The target was the anaerobic ribonucleoside-triphosphate reductase-activating protein from Brachyspira, or possibly one domain of it.

Target sequence: MRLAHINNNSSIYGFGNSFAIWMQGCSLKCKGCWNKSMHDFEGGFYIKTEDLIIQIKESIEKNNIKCVTILGGEPLEQLDELLELMKLIKKLDIGIILYTGYEKEEIISSGKTAIFDYADLLISGRYIEERRNINNHLFGSDNQVMDFLTDRYKNENIINGAYVEIDIDESGKINMYGYPDDFFDIIK

Starting minibinder sequence: MPPDFYAQFDDSNGDGLRALIEYFDRLRRRIEDADDDGDPPKMRLIIRINGEPAEVLEFDYDDPNKEEFLERIRRIKEKIEKFLRRRR

A model of the two together, with the target as the first chain:
């Protein structure tokens, strides 16, 4: 499968520690998208699904991962590989949080409903810049819909507020993730 | 298109880390000067430096533990400053 990025231990993309995967490729072209580098279907890097599962297993042991969060460009653009991955993750008895820019009605009408059998939490809908609302954990814009497809997360508290994660490595590389508010102006 | 933000910077000259120190100084002043219960955004900021365990900053302007949050900001600034000195 083609990925843009992996964060093997995130605190902001789930309800607990999360293995976050950004899938490469997106055709939706939402205005004001923050991740435009993830649109190119030939960008990012290739990884075998089995090698990605090995990394997830290692992170479960090392970092006490509670779920895998799948976002990026558009995960449904690689549907067959996405389904293969989700099937394997489900065997690990951890949660699956899936993002898609498609609306639930579009997923149903296009016959892509197999994802509903494997995800615990579906976050669906296009990013709409004019409706940006970062006070809701896990959302970018307030048109987006959170669907609890299983009982795993339905009793979790959704804590409002801006969530930002910063990772600084020894080489001076800074990785920044999340849903910054206007007071967080470092990226400007 | 995902609704989230991801960015990566090469900060070999340290300007990004200095901007982050300045951000924490502004955040500290905002928290110290917050004497009303307006609707400030709640925030959770997670910072991991050089593979060490993450420092977690969870801020709610109505949080009675403002002093603990301010002390964590001070500790993170010190860690960033120490990291910058090592990179000279």
């Amino acid at each position: 499968m083609r990925l843009a990025h992996i964060n093997n231990n995130s605190s902001i993309y789930g309800f607990g520690n999360s293995f976050a995967i950004w899938m490469q490729g997106c055709s939706l072209k939402c205005k004001g998208c923050w991740n435009k580098s993830m649109h190119d279907f030939e960008g990012g890097f290739y990884i075998k699904t089995e090698d990605l599962i090995i990394q997830i297993k290692e992170s479960i042991e090392k970092n006490n991962i509670k779920c895998v969060t799948i976002l990026g460009g558009e995960p449904l653009e690689q549907l067959d590989e996405l389904l293969e991955l989700m099937k394997l993750i489900k065997k690990l008895d951890i949660g699956i949080i899936l993002y898609t820019g498609y609306e639930k009605e579009e997923i149903i009408s296009s016959g892509k409903t197999a994802i509903f059998d494997y995800a615990d939490l579906l976050i669906s809908g296009r990013y709409i810049e004019e409706r940006r609302n970062i006070n809701n954990h896990l959302f970018g814009s307030d048109n987006q819909v959170m669907d609890f497809l299983t009982d795993r997360y339905k009793n979790e508290n959704i804590i409002n507020g801006a969530y930002v994660e910063i990772d600084i490595d020894e080489s001076g590389k800074i990785n920044m993730y999340g849903y910054p508010d206007d007071f967080f102006d470092i990226i400007k | 298109m995902p609704p989230d933000f991801y960015a990566q910077f090469d900060d070999s000259n340290g300007d990004g880390l200095r901007a982050l120190i300045e951000y924490f100084d502004r955040l500290r002043r905002r928290i110290e000067d917050a004497d009303d219960d307006g609707d400030p955004p709640k925030m959770r900021l997670i910072i991991r430096i050089n593979g060490e365990p993450a420092e977690v900053l969870e801020f709610d302007y109505d949080d009675p533990n403002k002093e603990e949050f301010l002390e964590r900001i001070r500790r993170i600034k010190e860690k960033i400053e120490k990291f910058l000195r090592r990179r000279r």

All structures and changes in binding described here were computed, and none was measured in a laboratory.

## Trial 1

The starting design was the first reference, or best design so far, and received Y6->L + F9->V + R87->S. Binder Y6 had hydrogen-bonded to target H5 and N175, F9 had touched target I174, M176 and I187, and R87 had grazed target G172.

Predicted binding was essentially unchanged, and the reference stayed. L6 lost those hydrogen bonds but lay against target H5, W22, M38 and Y177, while V9 kept only its backbone bond to target I174. Neither aromatic ring seemed indispensable, although new contacts from binder M43 may have compensated.

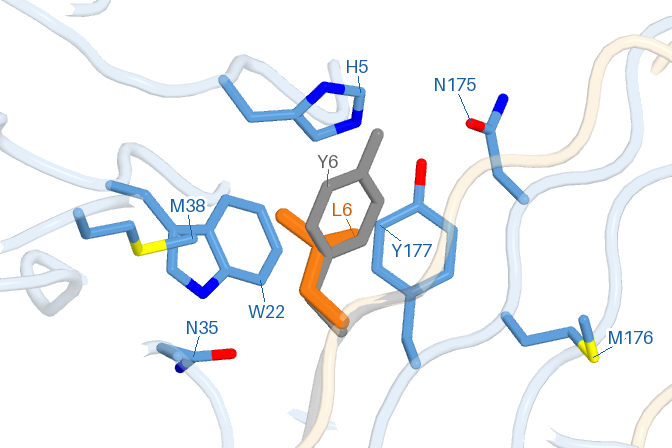
Y6->L beside target H5, M38, N175 and Y177, with the old side chain gray, the new one orange and target residues blue. Throughout, dashed lines are the polar contacts of just the one model drawn; some don't hold up in repeat predictions, and the text doesn't count them.

## Trial 2

Next came F5->W + D10->P + L20->E. On the binder's first strand, F5 had nestled among target W34, M176, P180 and I187. D10 had skimmed target G172, and L20, on the first helix, had met target I166 and I186.

The result was a predicted loss. The binder shifted, and W5 retained only target W34 and P180, losing the backbone bond to G178. The larger ring may have fitted badly, but placing E20's charge against nonpolar target I174 could also have hurt.

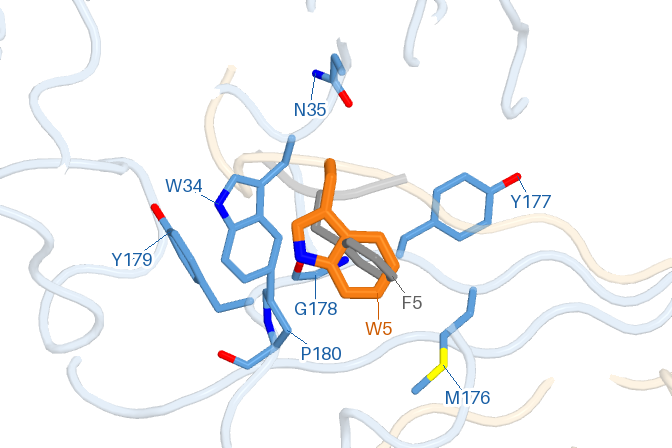
F5->W near target W34, M176, G178 and P180.

## Trial 3

In D11->I + P41->N + M43->K, only D11 had been well engaged, with target G172 and I174. P41 had no stable contact, and M43 had brushed target A162.

This variant was a poorer predicted binder. I11 preserved both contacts, while N41 and K43 hardly reached the target. The backbone bond from binder K42 to target A162 disappeared, so the end of the second strand may have loosened.

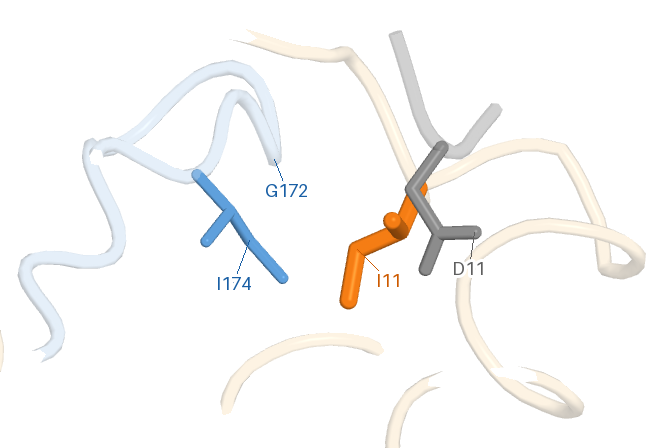
D11->I beside target G172 and I174.

## Trial 4

The replacements were L20->E + Y23->L + R48->I. L20 had touched target I166 and I186, and Y23 target F183, F184 and I186. R48, on the second strand, had formed a salt bridge with target E165 and a hydrogen bond to the backbone of target N9.

A predicted loss followed. L23 found nonpolar partners, but E20 made no lasting contact, and I48 kept the strand's backbone bonds without either polar side-chain interaction. Both the lost hydrophobic contact and the lost charge pair were plausible causes.

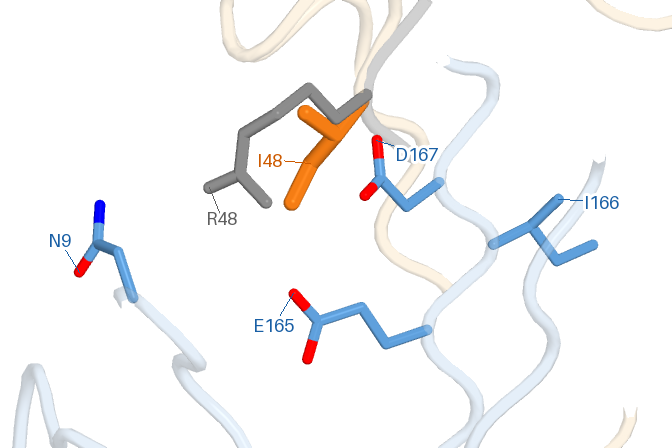
R48->I near target N9, E165 and D167.

## Trial 5

This trial combined P3->N + R48->E + I49->K. P3 had rested on target Y99, R48 had paired with target E165 beside D167, and I49 had grazed target I168.

The predicted loss was large. N3 gained hydrogen bonds to the backbone of target G32 and W34, and K49 stayed marginal. E48, however, put a negative charge close to target E165 and D167, making repulsion a likely contributor.

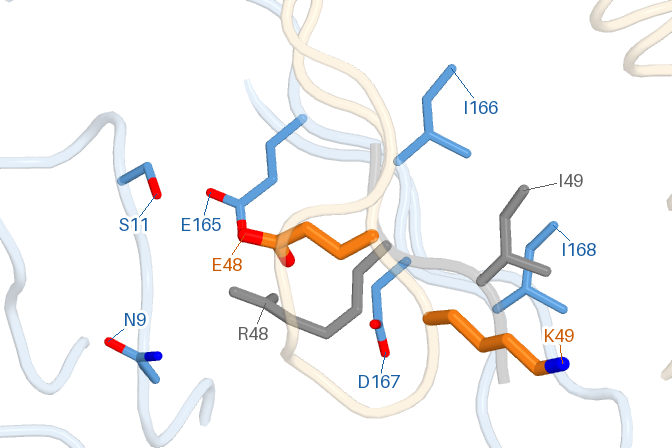
R48->E + I49->K near target E165, D167 and I168.

## Trial 6

With Q8->A + L20->Q + R48->L, three contacting side chains changed. Q8 had hydrogen-bonded to target N175, L20 had lain against target I166 and I186, and R48 had bonded to target N9 and E165.

The design was a far poorer predicted binder. A8 lost its hydrogen bond, Q20 touched only target I174, and L48 offered no charge to target E165. A large loss thus arose without like charges at position 48, perhaps because several regions weakened together.

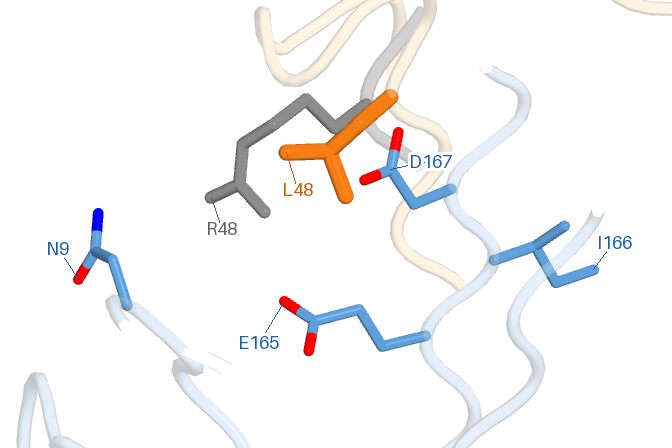
R48->L near target N9, E165 and D167.

## Trial 7

The next set was F5->M + L27->N + F83->W. F5 had occupied the site beside target W34 and M176, L27 had touched target F183, and F83, on the second helix, had met target I168 and E170.

Predicted binding declined. M5 kept most of the old contacts and W83 retained target I168, but N27 let go of target F183. A polar amide probably suited that aromatic surface less than leucine did, though its effect was not isolated.

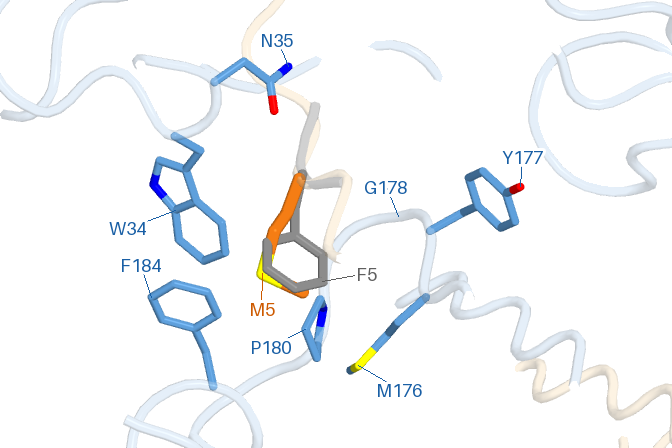
F5->M among target W34, M176, P180 and F184.

## Trial 8

Here the binder received D4->V + S12->H + Y23->P. D4 had hydrogen-bonded to target Y13, W22 and N35, S12 had skimmed target G172, and Y23 had covered target F183, F184 and I186.

These replacements brought a predicted loss. V4 touched target Y13, L71 and Y99 but could not make aspartate's side-chain hydrogen bonds. P23 lost target I186 and, lacking a backbone NH, may also have strained its helix.

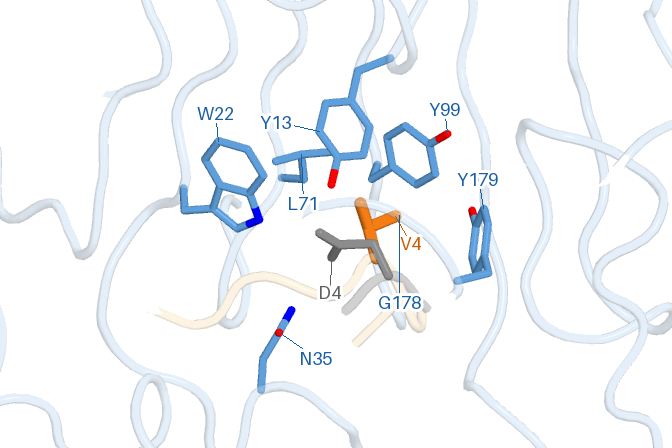
D4->V near target Y13, W22, N35 and Y99.

## Trial 9

P3->M + L17->I + L20->Q altered the N-terminal loop and first helix. P3 had touched target Y99, L17 target I168 and I174, and L20 target I166 and I186.

The outcome was a poorer predicted binder. I17 kept both partners, whereas M3 left target Y99 and Q20 placed an amide against target I166 and I174. The lost proline contact or the polar group among isoleucines could explain the decline.

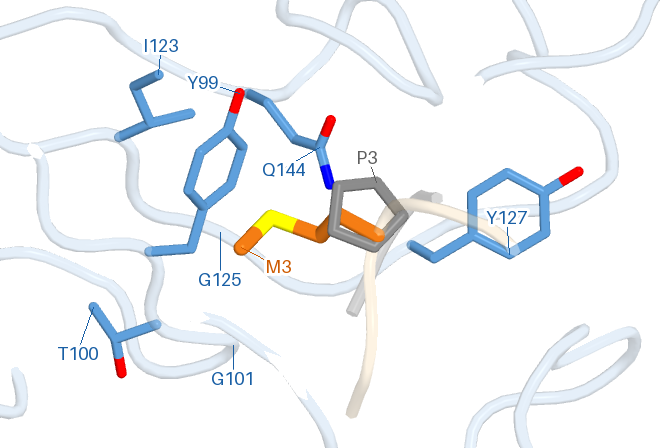
P3->M near target Y99, Y127 and Q144.

## Trial 10

The trial tested L17->V + K42->E + I49->Q. L17 had reached target I168 and I174, K42 had bonded through its backbone to target A162, and I49 had brushed target I168.

There was a predicted loss. E42 kept the backbone bond and Q49 remained peripheral, but V17 scarcely reached target I174, and binder D11 lost its contacts. The shorter valine may have left this edge poorly supported.

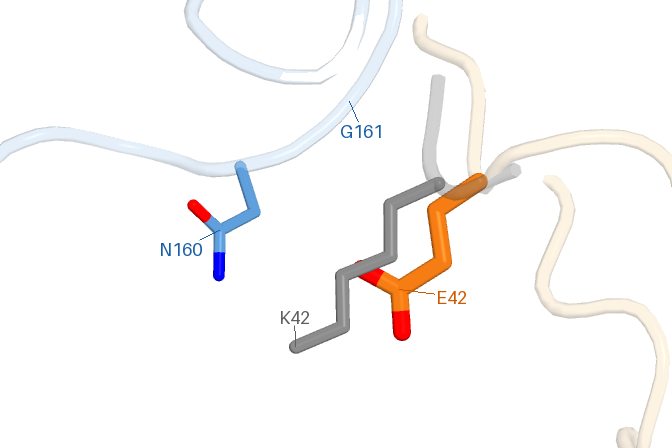
K42->E near target N160 and G161.

## Trial 11

The replacements M1->L + N50->T + F83->W followed. M1 had touched target C30 and C33, while N50 and F83 had both contacted target I168 and E170.

Neither a predicted gain nor a loss emerged, and the reference was retained. L1 lay by target C33, N35, G72 and G73, T50 preserved the backbone bond to target I168, and W83 still touched that residue. These positions appeared tolerant, which made W83 a less likely cause of the loss in trial 7.

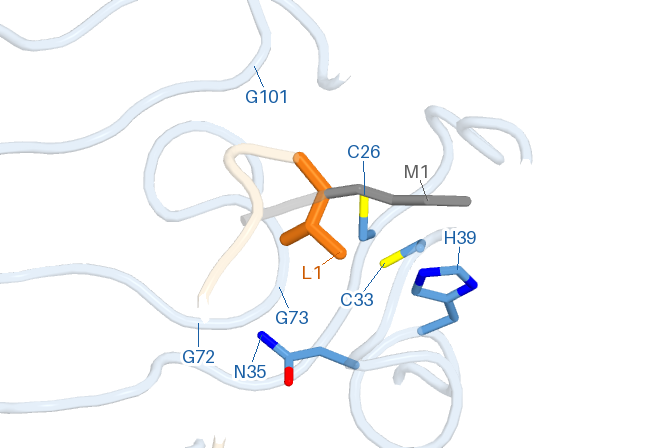
M1->L near target C33, N35, G72 and G73.

## Trial 12

Next was P2->R + K42->R + L45->G. P2 had rested against target N35, G72 and G73, K42 had bonded to target A162, and L45 had touched target V164.

Predicted binding stayed about level, so nothing was carried forward. R2 reached target Y99, R42 kept the backbone bond, and G45 nearly lost contact with target V164. Leucine's bulk at position 45 was apparently dispensable.

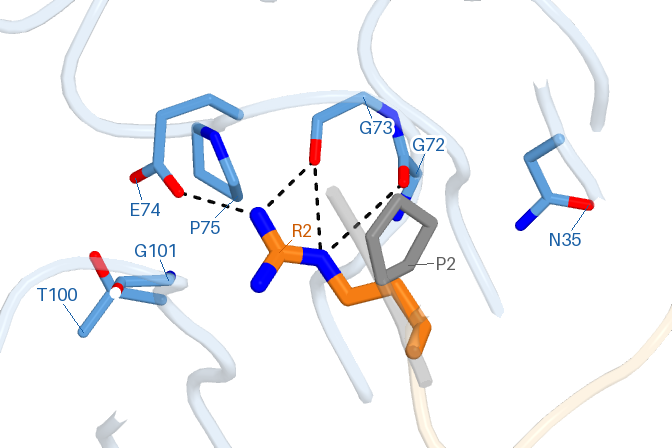
P2->R near target N35, G72 and G73.

## Trial 13

This design carried M1->G + Y23->F + L45->V. M1 had met target C30 and C33, Y23 target F183, F184 and I186, and L45 target V164.

It was a better predicted binder and became the reference, with all three replacements retained. G1 and V45 made only faint contacts, while F23 touched target V164, I166, M176 and F183. Removing the hydroxyl may have let the ring settle into this nonpolar patch, although the smaller side chains could also have helped.

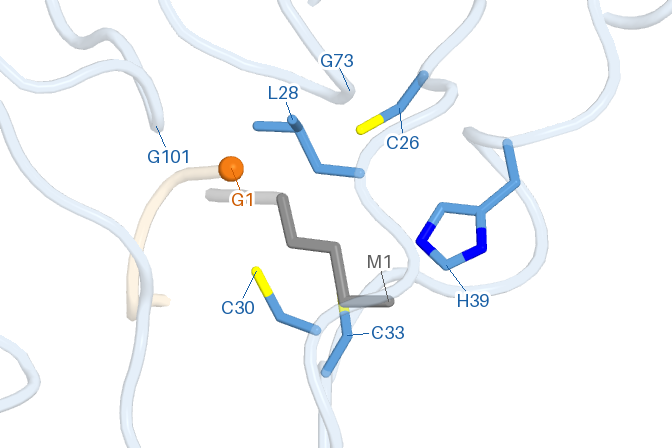
M1->G near target L28, C30, C33 and G73.

## Trial 14

The new reference received P2->R + Y6->W + I47->L. P2 now touched target G72, Y6 hydrogen-bonded to target H5 and N175, and I47 lay against target I166.

The combination gave a predicted loss. R2 hydrogen-bonded to target Y99 and Y179, W6 kept the bonds to H5 and N175, and L47 still met target I166. However, the backbone bond from position 6 to target N35 vanished, as did bonds from binder D4 to target Y13 and N35. The N-terminal segment may have been seated less well.

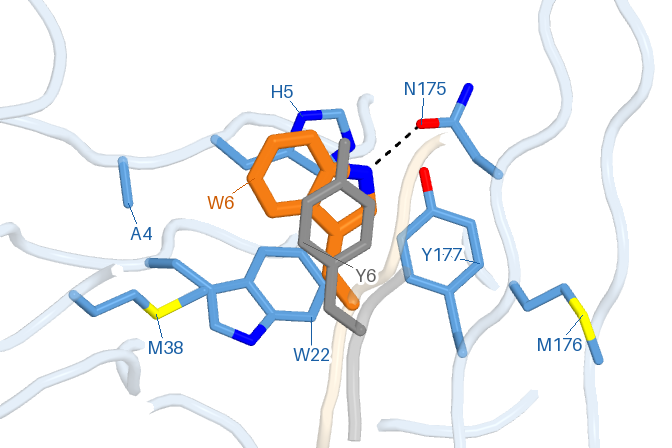
Y6->W among target H5, W22, M38, N175 and Y177.

## Trial 15

The replacements were D4->R + L20->F + N50->S. D4 had bonded to target Y13, W22 and N35, L20 had touched target I166, I174 and M176, and N50 had met target I168 and E170.

This was a poorer predicted binder. S50 kept its contacts, but R4 gave up aspartate's hydrogen bonds and reached the backbone of target H137, and F20 only grazed target I174. Both larger side chains probably fitted their sites less well.

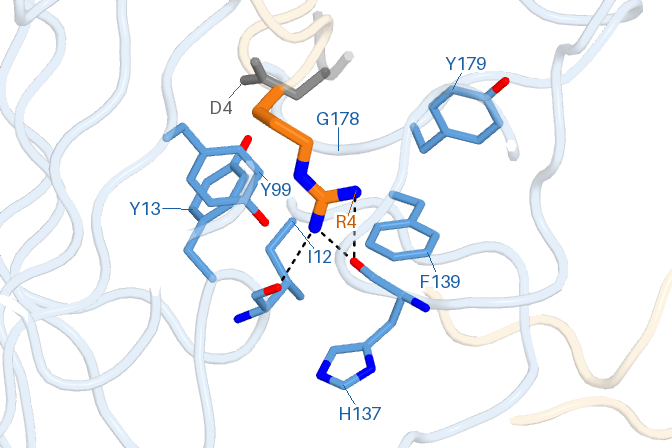
D4->R near target Y13, Y99, H137 and Y179.

## Trial 16

P2->R + Y6->W + F9->L was applied to the reference from trial 13. P2 had touched target G72, Y6 target H5, M38, N175 and Y177, and F9 target I174, M176 and I187.

A predicted gain made this the reference. R2 lay against target L71, Y99 and Y179 and hydrogen-bonded to the last. W6 preserved tyrosine's contacts, including the backbone bond to target N35, and L9 kept target I174 and M176. The design differed from trial 14 only in having L9 and I47, so one or both probably mattered, though the contacts did not clearly show why.

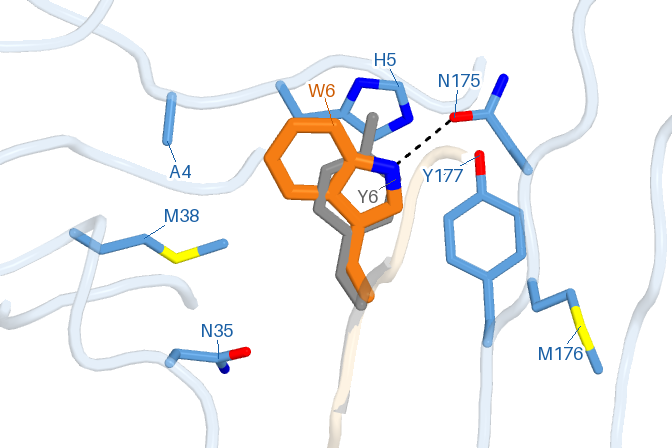
Y6->W among target H5, N35, M38, N175 and Y177.

## What the predictions favored

The best design came from trial 16 and carried M1->G + P2->R + Y6->W + F9->L + Y23->F + L45->V. It was a far better predicted binder than the start, with a confidently modelled interface.

Final sequence: GRPDFWAQLDDSNGDGLRALIEFFDRLRRRIEDADDDGDPPKMRVIIRINGEPAEVLEFDYDDPNKEEFLERIRRIKEKIEKFLRRRR

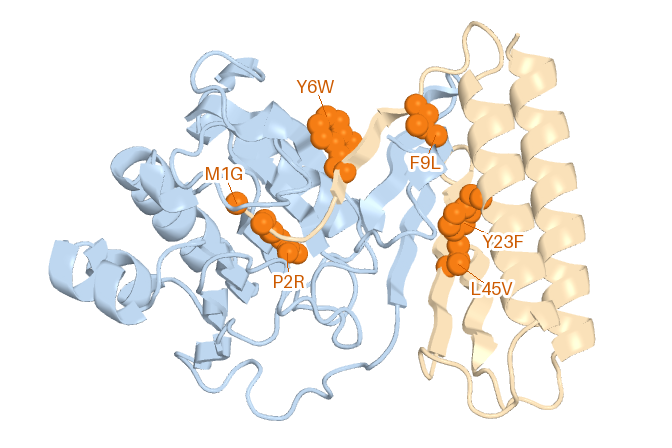
The final complex, with the target pale blue, the binder pale orange and side chains that differ from the start as orange spheres.

The predictions favored two binder strands held by backbone hydrogen bonds: positions 5 to 9 along target I174 to G178, and positions 42 to 50 along target A162 to I168. Nonpolar F5, L9, L20, F23 and L27 covered the surface formed by target W34, V164, I166, I174, M176 and F183. Polar contacts came from D4 with target Y13 and W22, Q8 with target N175, and R26 and R30 with target D181, D182 and D185. R2 and W6 suited their aromatic surroundings in one combination, while positions 1 and 45 accepted small residues.

Because replacements always came in groups, the cautions are inferences. The predictions disfavored designs with polar or bulkier residues at position 20, valine or arginine at position 4, or proline in the first helix. They also favored keeping arginine at position 48, even though its salt bridge was absent from the final model, and avoiding a negative charge there beside target E165 and D167.